User: The target is an SDR family NAD(P)-dependent oxidoreductase from Prevotellaceae.

Target sequence: MNILIIGATSGIGKALFLKYANADNRIGIVGRRTNLLNELSQQYPSKTIVSKADVTNLNEIEQAINTLLKEFGHLDLAIMCAGVGDINATLDYAIERPAIDTNVVGWTYVIDRLYCIFEQQGYGHLVAITSAGGLRGEPAAPAYSATKAYQINYMEAIRKKAFRNGGCITVTDVRP

Starting minibinder: RKSYSVVVESIEELDKGIRLTIEVTDQDGNSRTFIVDAPDLAAFIDADPKLMENPDSGADDRLDFN

Backbone model:
């Protein structure tokens, strides 16, 4: 398979990269931390394509996706794992804004772009890593929980859109 | 070709692998909940959606990727 993982340098995204790279796949990895991306790539150099992008920079993330799509020719699986959040006891806006910019603004562009790629292909598997923390407002992390509620609701709409469009795209929402 | 929508509602770590509670929705909007044991999340994502199309309708709707 030709696989794209956005947010591959830690957590679930890293675990998924290591599993897919240990099988017969080609994997594009995208993220902000070039040193960590290169460390992953060096473990599987013939299977891995690295592209540096911040999802909050729409030009960067668009170019990263376009480069990987051009190299692969097609995309079988896309996994959106990128996200930020922190405990915010004081409602400090400096904690809230990065969660909104990444988990809502950048995230939505990525999901829309990936869906359109799969729609043009007539097939594909779109996976988003959301959170069970988006099911309720959380007093410890109000922006984080709200952004995950946004993602859950958006993925429901994307699933329904895929059905209206003939059901050729598989859409998966993973709520760890 | 049929397509499915999948929601992984929860993931539980086991001694060996993971247990997922999933909701699968078909093109007609019909949903079923399954309990799925998998070695890892990648193995679940790779699973043929057809394995979930006509699962055994017994008392325990479990799928195993062993």
């Amino acid at each position: 398979m030709n696989i794209l993982i956005i947010g591959a340098t830690s957590g679930i995204g890293k675990a998924l990269f290591l599993k897919y790279a240990n099988a017969d796949n080609r994997i594009g990895i995208v993220g902000r931390r070039t040193n960590l991306l290169n460390e992953l790539s060096q473990q599987y150099p013939s299977k891995t394509i690295v592209s540096k992008a911040d999802v909050t920079n729409l030009n960067e993330i668009e170019q990263a996706i376009n480069t990987l799509l051009k190299e692969f020719g097609h995309l079988d699986l896309a996994i959106m794992c990128a996200g930020v959040g922190d405990i915010n006891a004081t409602l400090d806006y400096a904690i809230e804004r990065p969660a909104i910019d990444t988990n809502v603004v950048g995230w939505t562009y990525v999901i829309d772009r990936l869906y359109c790629i799969f729609e043009q292909q007539g097939y594909g598997h779109l996976v988003a890593i959301t959170s069970a923390g988006g099911l309720r407002g959380e007093p410890a992390a109000p922006a984080y929980s709200a952004t995950k509620a946004y993602q859950i609701n958006y993925m429901e709409a994307i699933r329904k859109k895929a059905f209206r469009n003939g059901g050729c795209i598989t859409v998966t929402d993973v709520r760890p | 070709r049929k397509s499915y929508s999948v929601v992984v509602e929860s993931i539980e770590e086991l001694d060996k692998g993971i247990r997922l509670t999933i909701e699968v929705t078909d093109q007609d909007g019909n949903s079923r909940t399954f309990i799925v044991d998998a070695p890892d999340l990648a193995a679940f994502i790779d699973a043929d959606p057809k394995l979930m199309e006509n699962p055994d309708s017994g008392a325990d709707d479990r799928l195993d990727f062993n």

Reply: Every structure and binding effect here is computed rather than measured.

User: What does the binder swap V7->W do?

Reply: V7, on the binder's first strand, rests against target R159 and R175. The swap is predicted to be deleterious. No reliable pose emerges, so the reason is uncertain, but tryptophan may be too bulky beside those arginines.

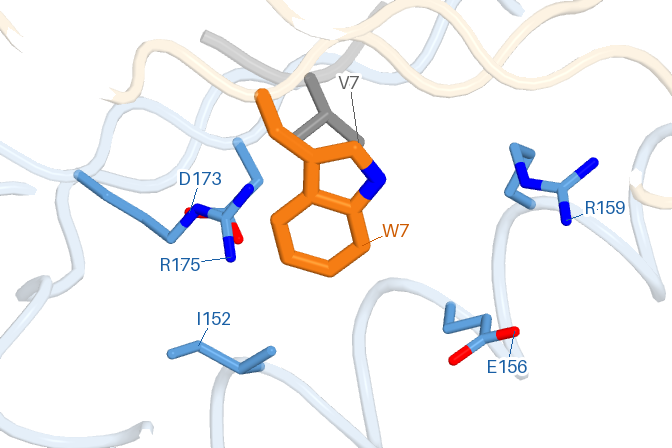
V7->W near target R159 and R175, with the old side chain gray, the new one orange and target residues blue. Each close-up shows one of several predicted models, with close polar atoms joined by dashes; the description keeps to bonds found in a majority of the models.

User: And E9->S, farther along that strand?

Reply: E9 only grazes target R175. This candidate is predicted to be neutral, so the starting sequence remains the working design. Serine also just brushes R175, suggesting that the glutamate's charge contributes little.

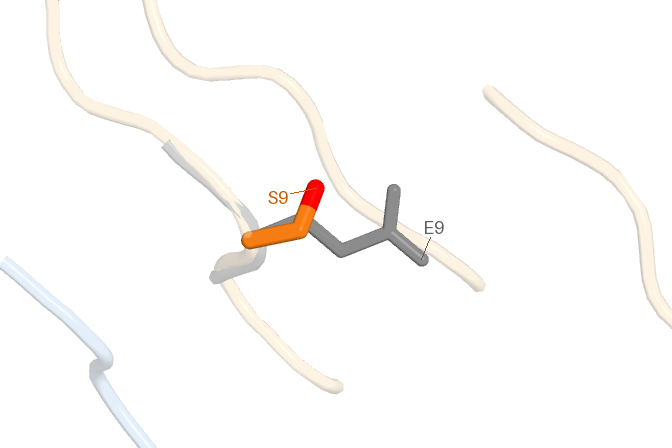
E9->S, with no target residue close enough to draw.

User: What about L41->I in the binder's helix?

Reply: L41 nestles against target L16 and V174. The candidate ranks worse and has no dependable pose. Isoleucine is also hydrophobic, but it branches closer to the backbone and may fit this patch less well.

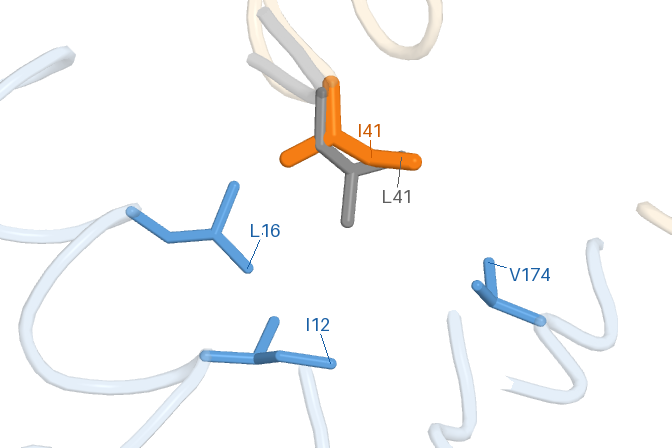
L41->I beside target I12, L16 and V174.

User: Suppose L41->R comes together with I45->F.

Reply: Alongside L41's contacts, binder I45, a helical turn away, touches target L16, L77 and V127. The pair is expected to hurt, and the binder's placement becomes uncertain. A charge in a nonpolar patch or a crowded aromatic ring could be responsible, but the two effects cannot be separated.

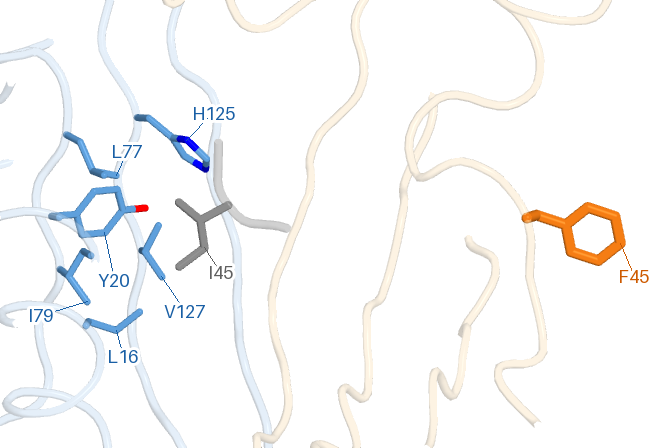
I45->F laid onto the earlier design's pose, near target L16, L77 and V127.

User: How does D26->L fare?

Reply: D26, on the binder's second strand, hardly reaches target F163. The swap is predicted to be harmless but is not kept. Leucine makes equally marginal contact, so its hydrophobic surface probably goes unused.

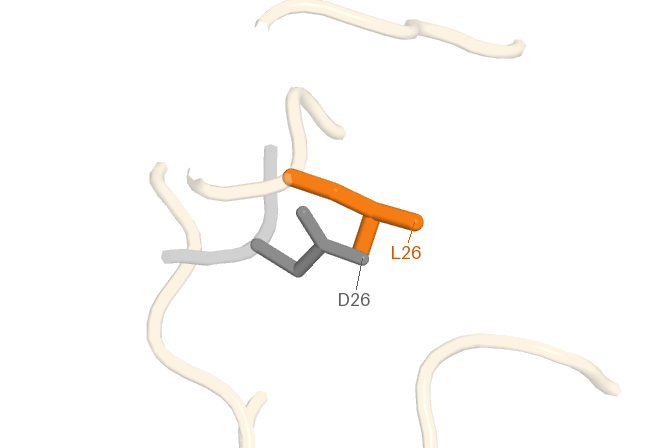
D26->L, with no target residue within drawing range.

User: What happens with S5->G?

Reply: S5, on the first strand, hydrogen-bonds to target R159 and lies against both it and F163. The predicted effect is positive, and G5 enters the working design. Glycine only skims those residues, so the contacts do not explain the gain. Removing the side chain might let the strand settle more comfortably.

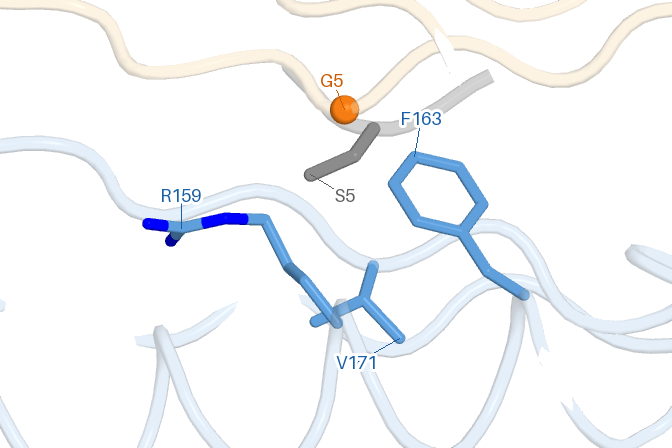
S5->G beside target R159, F163 and V171.

User: With that in place, what does L41->F do?

Reply: It replaces the leucine touching target L16 and V174, and it is predicted to be harmful. There is no trustworthy pose to inspect. Since isoleucine also ranks worse, the site seems to select for leucine's shape as well as its hydrophobicity.

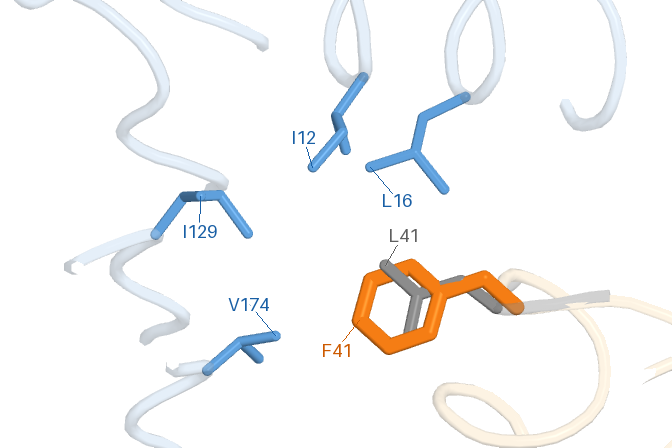
L41->F among target I12, L16, I129 and V174.

User: And D46->L?

Reply: D46, in the binder's helix, hydrogen-bonds to target Y20. This candidate ranks far better and becomes the working design. Leucine lies against target M1 and Y20. Elsewhere, binder T25 gains contact with target F163, while binder D48 loses contact with target H125. Covering nonpolar surface is probably worth more here than a hydrogen bond that requires partly stripping water from a carboxylate.

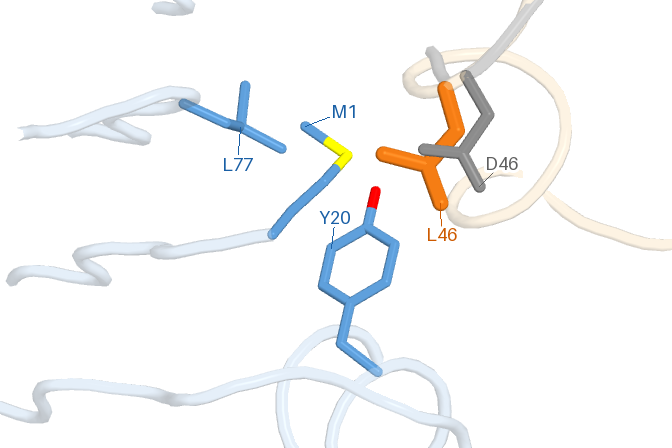
D46->L beside target M1, Y20 and L77.

User: What comes of A42->S?

Reply: A42, in the same helix, sits against target K19 and Y20, and its backbone hydrogen-bonds to Y20. The predicted effect is strongly negative. Serine keeps these contacts, but the binder shifts and its T25 leaves target F163. A hydroxyl may be hard to accommodate at such close quarters.

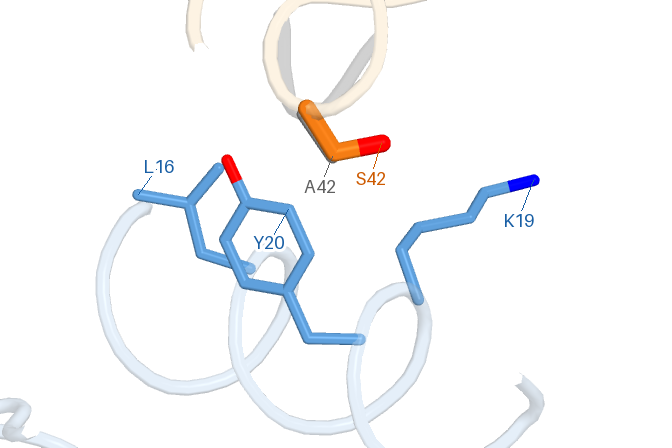
A42->S beside target L16, K19 and Y20.

User: How about R1->E at the binder's N-terminus?

Reply: R1, in a loop, touches target C168. The swap is expected to hurt, so arginine stays. Glutamate finds no lasting target contact, perhaps because its shorter side chain cannot cover the same surface.

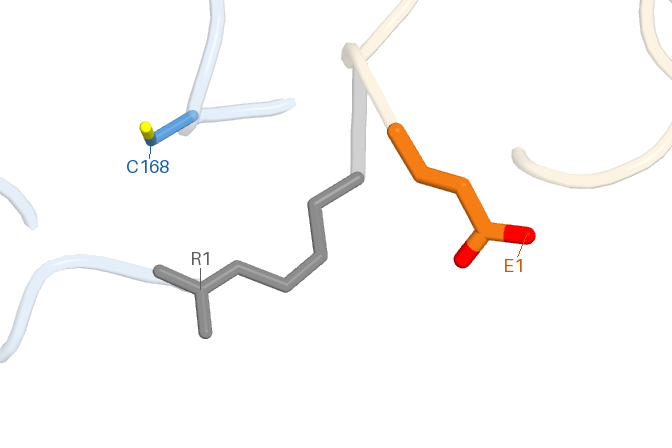
R1->E near target C168.

User: What if I45->L and P55->F are combined?

Reply: Both lie in the binder's helix. I45 touches target L16, L77 and V127, and its backbone hydrogen-bonds to target H125; P55 has no persistent target contact. The combination is predicted to be strongly beneficial, and both swaps join the working design. L45 retains only the H125 bond and V127 contact, binder D48 regains H125, and F55 has no stable partner on the target. Leucine might seat the helix better, or removing proline might stabilize it, but neither swap can be credited alone.

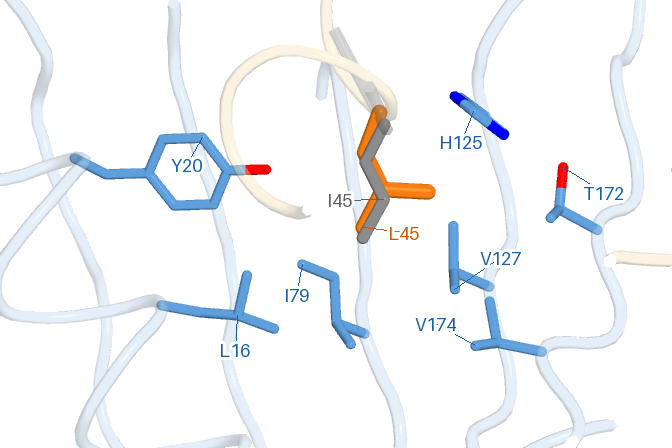
I45->L near target L16, H125 and V127.

User: Then what about L45->I with P49->G?

Reply: L45 engages target H125 and V127, while P49, also helical, makes no consistent target contact. The predicted effect is neutral, and the working design keeps L45 and P49. Isoleucine again touches target L16, L77 and V127, and glycine gains no regular contact. This hints that P55->F matters in the preceding gain, although P49->G clouds the comparison.

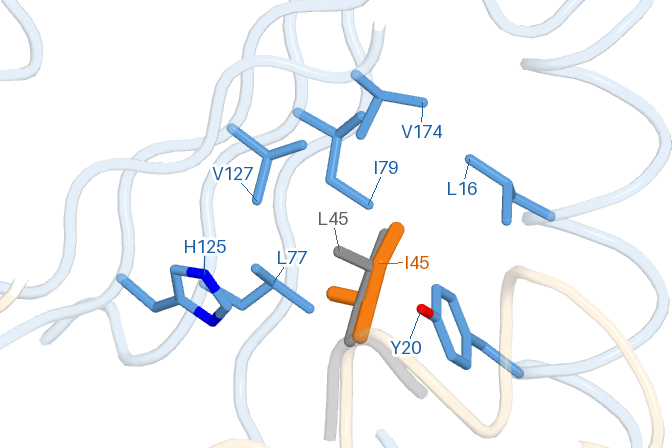
L45->I near target L16, L77, H125 and V127.

User: What does Q27->W do?

Reply: Q27, in a binder loop, leans on target F163. The candidate ranks worse. Tryptophan still touches F163, and binder D48 gains a hydrogen bond to target H125, so the contacts leave the loss unexplained.

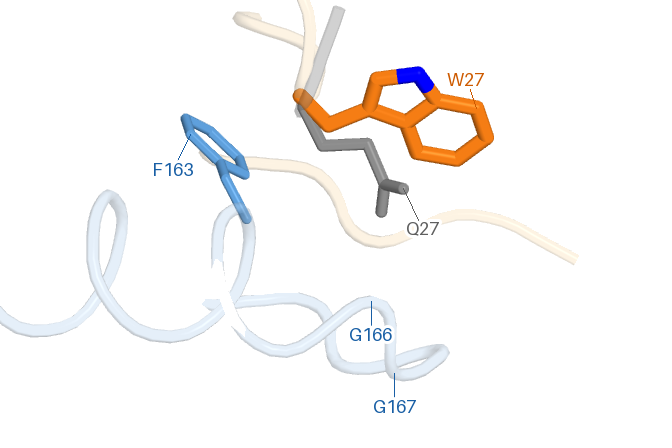
Q27->W beside target F163, G166 and G167.

User: And V6->A?

Reply: V6, on the first strand, forms backbone hydrogen bonds with target V171 and D173 and touches T172. The swap is expected to hurt badly. Alanine preserves those interactions, and binder D48 adds a hydrogen bond to target H125, so no lost contact accounts for it. Valine's greater bulk and preference for strands may be what supports the pairing.

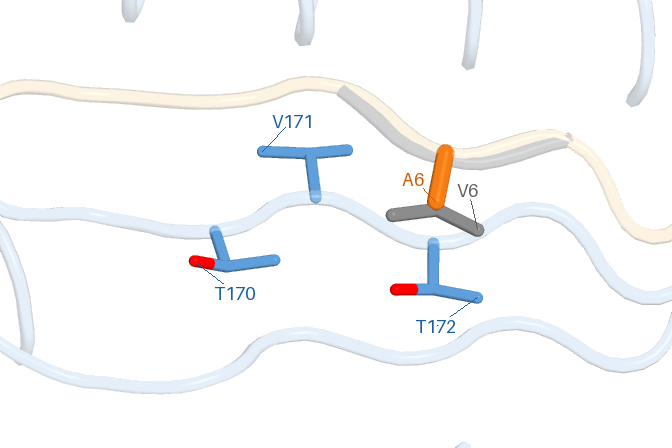
V6->A beside target T170, V171 and T172.

User: How does L45->A compare?

Reply: L45 touches target V127 and bonds through its backbone to target H125. This candidate ranks far worse. Alanine touches target Y20 instead, and other contacts rearrange. Binder D40 loses its contact and salt bridge with target K19, binder L41 trades target L16 for I12, and binder Y4 and I11 pick up target T170 and P176, respectively. A larger aliphatic side chain probably holds the helix in position.

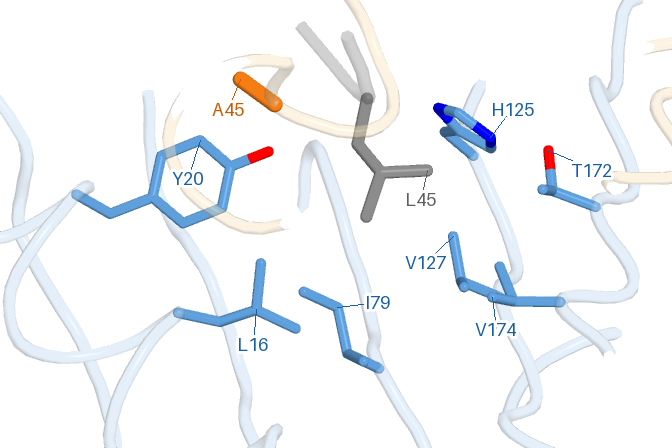
L45->A near target L16, Y20, H125 and V127.

User: Which design is best overall?

Reply: The working design carrying S5->G, I45->L, D46->L and P55->F ranks far better than the start, and its interface is predicted with confidence.

Final sequence: RKSYGVVVESIEELDKGIRLTIEVTDQDGNSRTFIVDAPDLAAFLLADPKLMENFDSGADDRLDFN

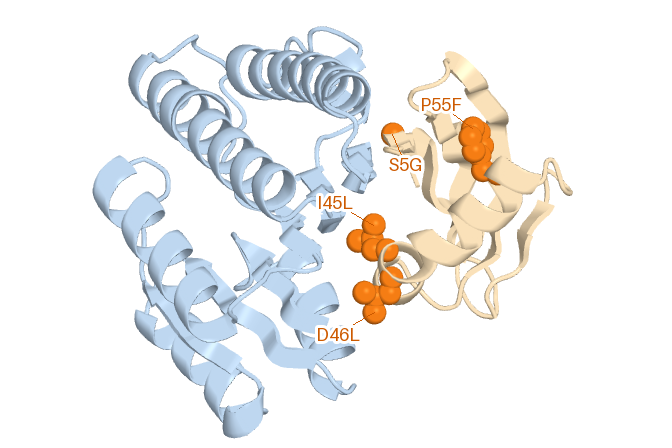
The whole final complex, with the target pale blue, the binder pale orange and side chains that differ from the start as orange spheres.

User: What does this target want from a binder?

Reply: The predictions favor a strand paired with the target's own and a helix covering its hydrophobic patch. Binder Y4, V6 and V8 make backbone hydrogen bonds along target I169 to R175. In that binder strand, glycine is preferred to serine at 5, valine to alanine at 6, and valine to tryptophan at 7.

On the binder's helix, they favor leucine at 41 against target L16 and V174, alanine at 42 against K19 and Y20, leucine or isoleucine at 45 against V127, and leucine over aspartate at 46 against M1 and Y20. Binder D40 adds a salt bridge to target K19, while F55 may help indirectly. At the edges, binder R1 covers target C168, and binder T25 and Q27 meet target F163.

The predictions argue against isoleucine or phenylalanine at binder position 41, arginine there paired with phenylalanine at 45, serine at 42, alanine at 45, glutamate at 1 and tryptophan at 27. Hydrophobic side chains appear to help where their size and shape suit the surface, and extra bulk alone is not enough.